The bacterial protein GrpE offers a helical surface on which greasy side chains lie beside charged and polar ones. The problem for a 63-residue, two-helix minibinder is to cover the greasy ones while giving their neighbours suitable partners. All structures and binding effects here come from computation, not from measurement.

Target: MNEKDNQTTSEPENEQEIIDVNDSGEQPEENETEQPQEEAVENDEIAKLQQEKDETYNRLVRLQAEFDNYKRRTLKEREADRKYKSQDLITELLPAIDNFERALQVEVTEENKSIIDGIMMVYRQLQEALTSQGVEPIKTEGEVFDPNLHHAVMQIEDENMDSNTVVEELQKGYQLKDRVIRPAMVKVNK

Starting binder: SNEIIKEFLEAILAILKRTLKRLMREMEEDGDDDDDDDDDDESFRKIIKVLKSIIKEIKKLLS

The two are predicted to dock like this:
Amino acid sequence: MNEKDNQTTSEPENEQEIIDVNDSGEQPEENETEQPQEEAVENDEIAKLQQEKDETYNRLVRLQAEFDNYKRRTLKEREADRKYKSQDLITELLPAIDNFERALQVEVTEENKSIIDGIMMVYRQLQEALTSQGVEPIKTEGEVFDPNLHHAVMQIEDENMDSNTVVEELQKGYQLKDRVIRPAMVKVNK
Amino acid sequence: SNEIIKEFLEAILAILKRTLKRLMREMEEDGDDDDDDDDDDESFRKIIKVLKSIIKEIKKLLS
């Protein structure tokens, strides 16, 4: 009778399993029963603790994955917010820029030259500040018409010019980095 | 001529003052969120400084 026969390792299974459970009580003189009984109770508590450990570990892994997903989503949202944070501010400033440009279209006379020169200086200062924020005018004349950048309010037919080309800018458009704040109003060759 | 220019300057001034007031309020409300927005704060401070300068010059042109 060898240990190699695995009778020791197989938690002897079928014959003793269910049928003999009632008969196990027939060996009351097994004071060793108390030792096996205590050992069985301790093993049951160990198995229970191991199951609780595994369940807790699985919850930890799940929570960590959920937190990593939340963290990734939150960083992505913050990057977008930071990139375009000034969009509303710039949109609010566009009418001021338009009024600067209209004021500068007034004919220069000796009486208003000093004021117009002053207006030109502050207009440049504002444009430089907007450029530093990533605001650029949308390119228009000579460009291929792009409905994402341009709004065609007039069309002409000139065979001497390429089709679908912006002929004239009627109102400046602006973009913040890669986002259009206001499209340019243009005349297009058909 | 001078009246038309004055009207444009008054319109510009009103827009700039409103925008400056809004920007300063937003900067105070957002400035405590985290430590990594120093570059954003510096950018907004530059714009505020420019707007204040432009407002001052426009008031001078109107006087």

Substitutions are always in the binder, and each variant is compared with the parent sequence, the best design up to that point.

## Variant 1: position 19

Q: T19, in helix 1, rests against target L89 and L93. Is T to W at position 19 a good or bad idea for predicted binding?

A: Bad idea; predicted binding drops sharply. W19 cannot be placed with confidence, so crowding by its large ring is only a guess. The parent stays.

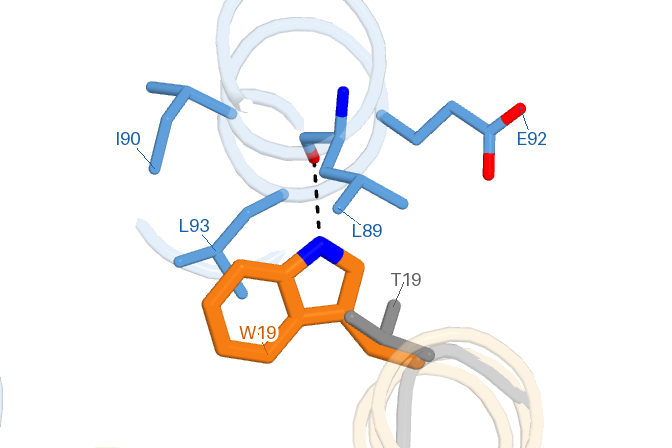
T to W at position 19 near target L89, E92 and L93, with the old side chain gray, the new one orange and target residues blue. Each close-up shows one of several predicted models, with close polar atoms joined by dashes; the discussion ignores those that don't recur across predictions.

## Variant 2: position 47

Q: I47, in helix 2, touches only target Q133. In which direction does I to F at position 47 push predicted binding?

A: Upward. F47 keeps Q133 and reaches target L89, L93, A129 and L130, probably filling hydrophobic space that isoleucine leaves open. Binder D30 also gains a salt bridge to target K85. This becomes the parent sequence.

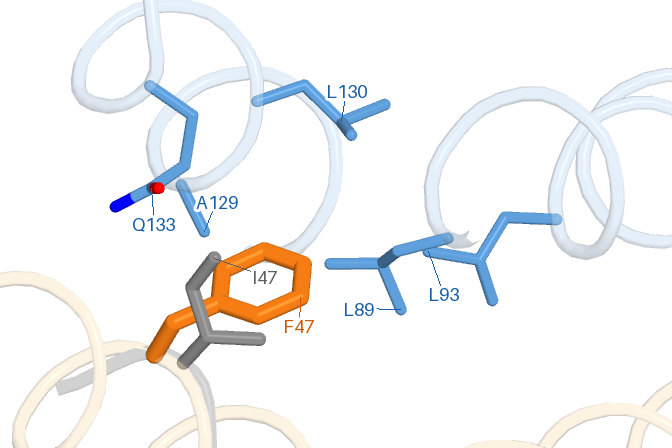
I to F at position 47, with target L89, L93, A129, L130 and Q133.

## Variant 3: positions 8, 22, 50 and 54

Q: F8 meets target N99, R102 and A103, and R22 forms salt bridges with target D88 and E92. V50 touches target Q125 and A129, and I54 target V122, Q125 and L126. Take F to M at position 8, R to I at 22, V to I at 50 and I to L at 54: is modelled binding tighter, looser or the same?

A: Looser. M8 loses N99, I22 has no lasting contact and I50 loses Q125, while L54 keeps its partners. The missing salt bridges may contribute, but no substitution is isolated. The parent stays.

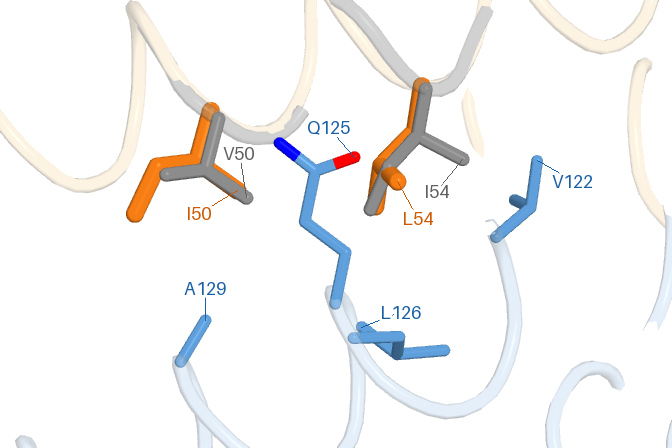
I to L at position 54 and V to I at 50, with target V122, Q125, L126 and A129.

## Variant 4: position 33

Q: D33, in the connecting loop, has no stable hold on the target. Is D to S at position 33 a predicted downgrade?

A: No, essentially a lateral move. S33 has no hold either, so the lost charge seems unimportant. The parent stays.

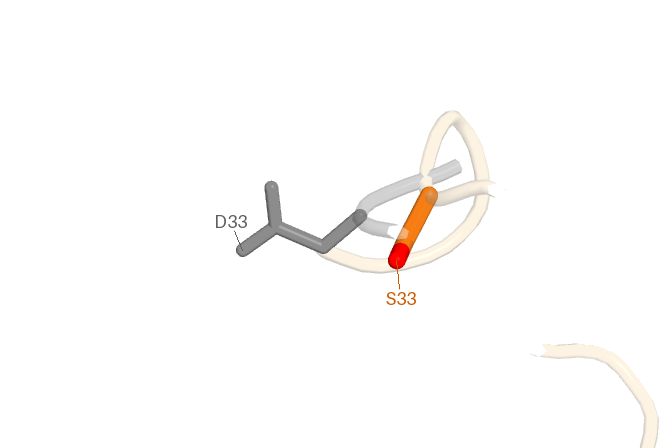
D to S at position 33, with no target residue near enough to draw.

## Variant 5: positions 1, 5, 16 and 18

Q: I5 sits against target V106, N112, I115 and I116. S1 grazes target V106, L16 target L93 and A96, and R18 target E92. What affinity change is expected from S to D at position 1, I to L at 5, L to I at 16 and R to E at 18?

A: A decrease. L5 adds target A103 and I119, D1 grazes N112, I16 changes little and E18 loses contact. Placing another acid near E92 may be costly, but the contacts do not settle the cause. The parent stays.

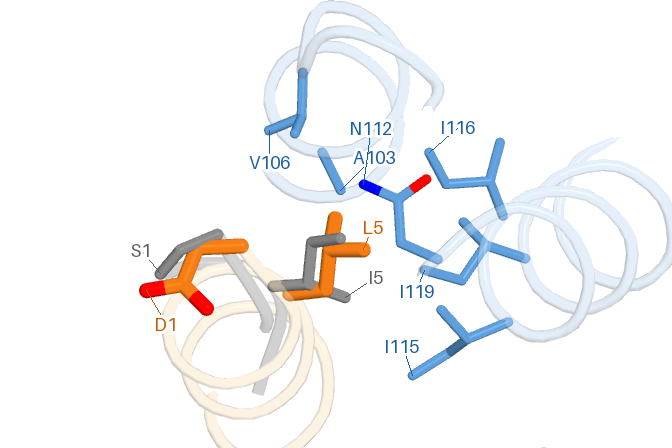
I to L at position 5 and S to D at 1, with target A103, V106, N112, I115, I116 and I119.

## Variant 6: position 19

Q: T19 still rests on target L89 and L93. Is T to Q at position 19 a good or bad idea in the model?

A: Bad idea; predicted binding drops. Q19 keeps L93 but trades L89 for target E92. Together with the tryptophan result, this suggests that the spot prefers a compact side chain. The parent stays.

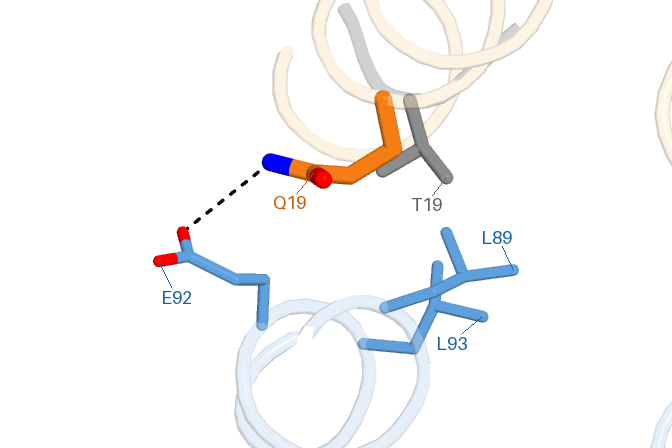
T to Q at position 19, with target L89, E92 and L93.

## Variant 7: positions 9, 12, 23 and 30

Q: L9 covers target I115 and I119, I12 target A96, N99 and F100, and L23 target L89. D30 pairs with target K85. Which way do L to Q at position 9, I to M at 12, L to I at 23 and D to E at 30 push predicted binding?

A: Steeply downward. Q9 only brushes I115, M12 loses N99, I23 keeps L89 and E30 loses the salt bridge. Binder I5 and F8 also shed some partners. A polar amide facing two isoleucines is a plausible cause, though not tested alone. The parent stays.

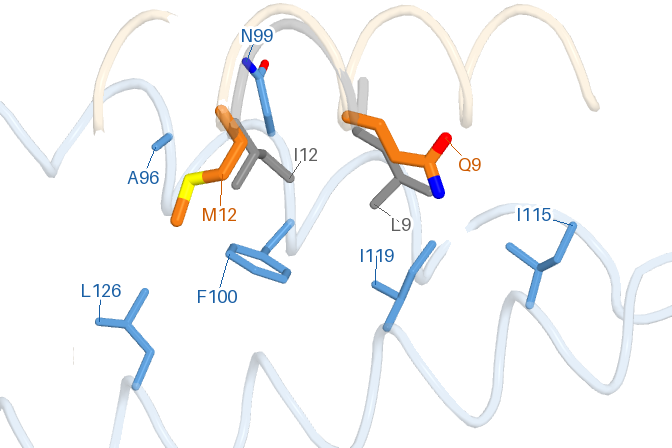
I to M at position 12 and L to Q at 9, with target A96, N99, F100, I115 and I119.

## Variant 8: positions 22, 41, 44 and 54

Q: R22 pairs with target D88 and E92, D41 grazes target K85, F44 lies on target K85 and S86, and I54 on target V122, Q125 and L126. With R to E at position 22, D to N at 41, F to H at 44 and I to V at 54, is computed binding tighter, looser or the same?

A: Much looser. E22 touches target L89 but sits close to the like-charged E92. N41 loses contact, H44 loses S86 and V54 loses L126. Repulsion replacing attraction probably contributes. The parent stays.

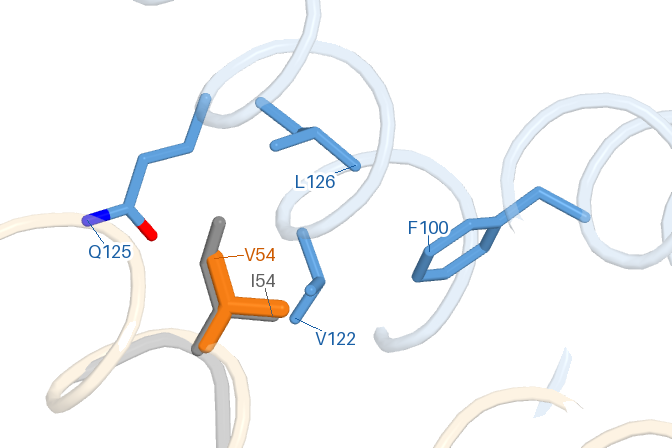
I to V at position 54, with target F100, V122, Q125 and L126.

## Variant 9: position 50

Q: V50 contacts target Q125 and A129. Should V to S at position 50 count as a predicted downgrade?

A: No, it comes out about level. S50 only skims both residues, suggesting that this packing contributes little. The parent stays.

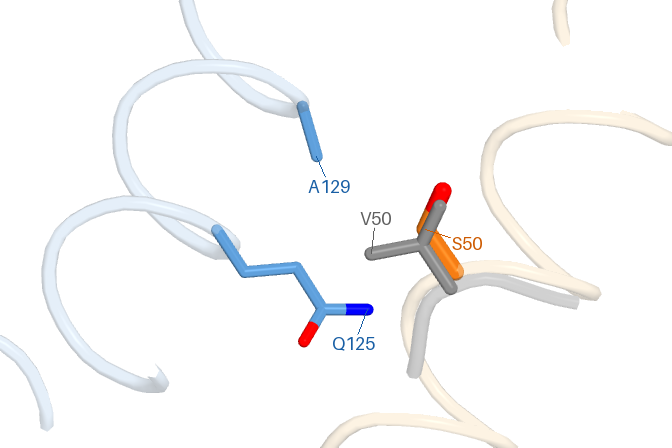
V to S at position 50, with target Q125 and A129.

## Variant 10: position 54

Q: I54 lies against target V122, Q125 and L126. What is the expected affinity change for I to Q at position 54?

A: None to speak of. Q54 still meets V122 and L126 and hydrogen-bonds to the V122 backbone, which may offset its polarity. The parent stays.

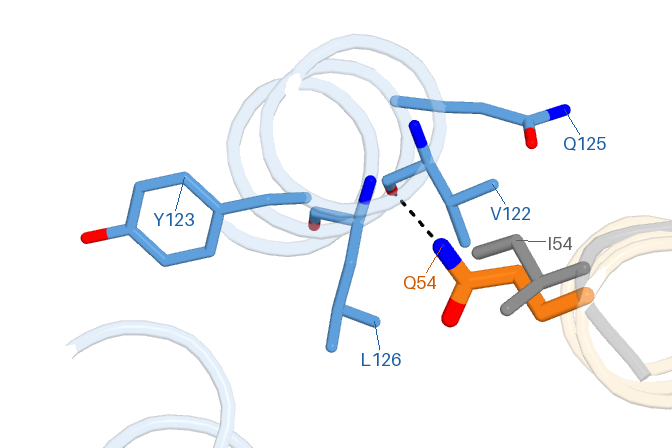
I to Q at position 54, with target V122, Q125 and L126.

## Variant 11: position 54

Q: From the same contacts with target V122, Q125 and L126, is I to M at position 54 a good or bad idea?

A: Neither, really. Predicted binding holds steady. M54 exchanges Q125 for target F100, so the position appears to accommodate several shapes. The parent stays.

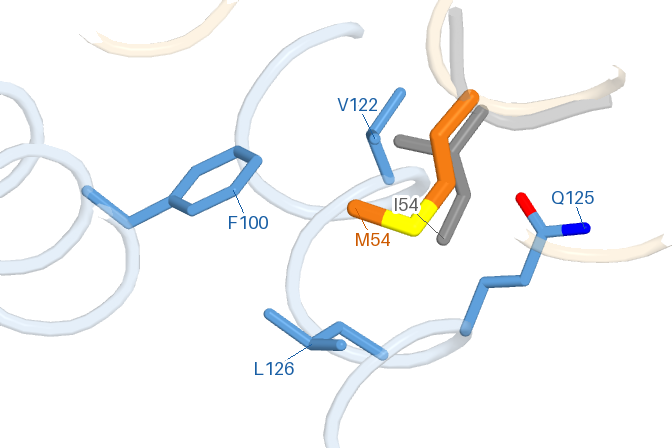
I to M at position 54, with target F100, V122, Q125 and L126.

## Variant 12: positions 8, 19, 40 and 57

Q: F8 meets target N99, R102 and A103, and T19 target L89 and L93. D40 grazes target R82, and E57 touches target V122. Where do F to L at position 8, T to V at 19, D to F at 40 and E to Q at 57 send predicted binding?

A: Upward. L8 keeps its partners, V19 meets target E92 and L93, F40 settles against R82, and Q57 adds a hydrogen bond to target Q125. Valine keeps threonine's compact shape without the hydroxyl, and aromatic rings suit arginine. Any of these could help, so the credit belongs to the set, which becomes the parent sequence.

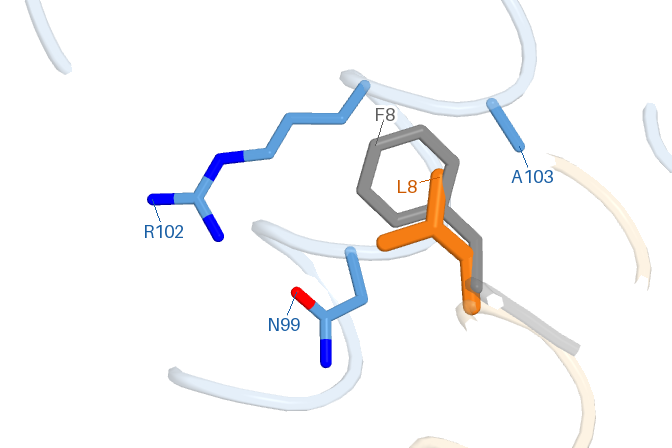
F to L at position 8, with target N99, R102 and A103.

## Variant 13: positions 18, 22, 47 and 61

Q: R18 now has no lasting contact, while R22 pairs with target D88 and E92. F47 covers target L93, A129, L130 and Q133, and L61 target I115, G118 and I119. Give a verdict on modelled binding for R to E at position 18, R to H at 22, F to V at 47 and L to D at 61.

A: Far looser. E18 finds no partner, H22 has only a hydrogen bond to E92, V47 keeps just Q133 and D61 loses contact. Uncovering two hydrophobic patches probably accounts for much of this. The parent stays.

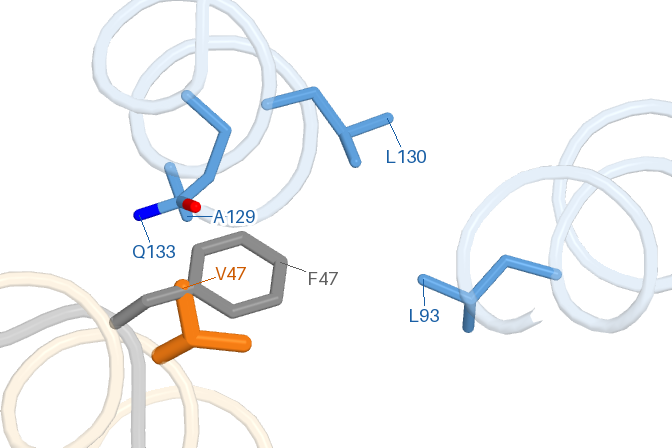
F to V at position 47, with target L93, A129, L130 and Q133.

## Variant 14: positions 22, 44, 54 and 61

Q: R22 pairs with target D88 and E92, and F44 now touches target Q133. I54 meets target V122, Q125 and L126, and L61 target I115, G118 and I119. Are R to Y at position 22, F to I at 44, I to V at 54 and L to M at 61 together a predicted downgrade?

A: No, a sideways step. Y22 brushes target K85, I44 brushes Q133, V54 keeps only V122 and M61 retains its partners. New salt bridges, from binder R18 to target E92 and binder E26 to target K85, may compensate for losing R22. The parent stays.

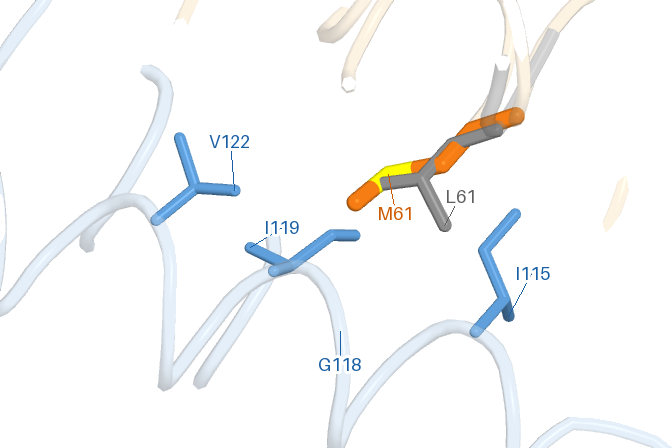
L to M at position 61, with target I115, G118, I119 and V122.

## Variant 15: positions 34, 53, 54 and 61

Q: Loop residue D34 has no stable contact, and S53 grazes target Q125. I54 meets target V122, Q125 and L126, and L61 target I115, G118 and I119. What affinity change is expected from D to N at position 34, S to D at 53, I to V at 54 and L to F at 61?

A: Hardly any. N34 brushes target R78, D53 hydrogen-bonds to Q125, V54 keeps only V122 and F61 adds V122. Small gains and losses may cancel. The parent stays.

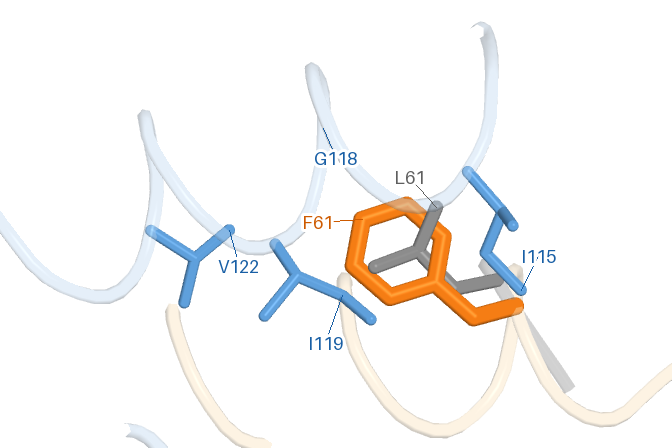
L to F at position 61, with target I115, G118, I119 and V122.

## What GrpE wants from a binder

The best design is variant 12, which also carries F47 from variant 2. It is predicted to bind better than the start, with a confidently modelled interface.

Final binder: SNEIIKELLEAILAILKRVLKRLMREMEEDGDDDDDDDDFDESFRKFIKVLKSIIKQIKKLLS

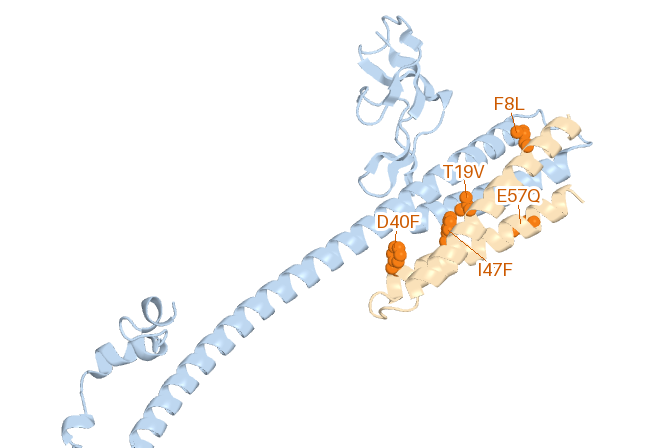
The final complex, with the target pale blue, the binder pale orange and side chains changed from the start as orange spheres.

The predictions favor hydrophobic coverage from both binder helices. The clearest single gain is phenylalanine at position 47, against target L93, A129 and L130. Binder I5, L9 and L61 cover the patch around target I115, while L8, I12 and I15 follow the stretch from target P95 to A103. Position 61 appears to accept methionine or phenylalanine too, and position 19 seems to need a compact residue such as valine or threonine.

Around the edges, the predictions favor a positive charge near target D88 and E92, supplied by binder R22 or perhaps R18. Binder F40 on target R82 and Q57 on target Q125 belong to a successful set, but are untested alone. Positions 33, 50 and 54 tolerate the single substitutions tried.

The models argue against tryptophan or glutamine at position 19. On the weaker evidence of combined substitutions, they also disfavor acids at 18 or 22, polar residues at 9 or 61, and a small side chain at 47.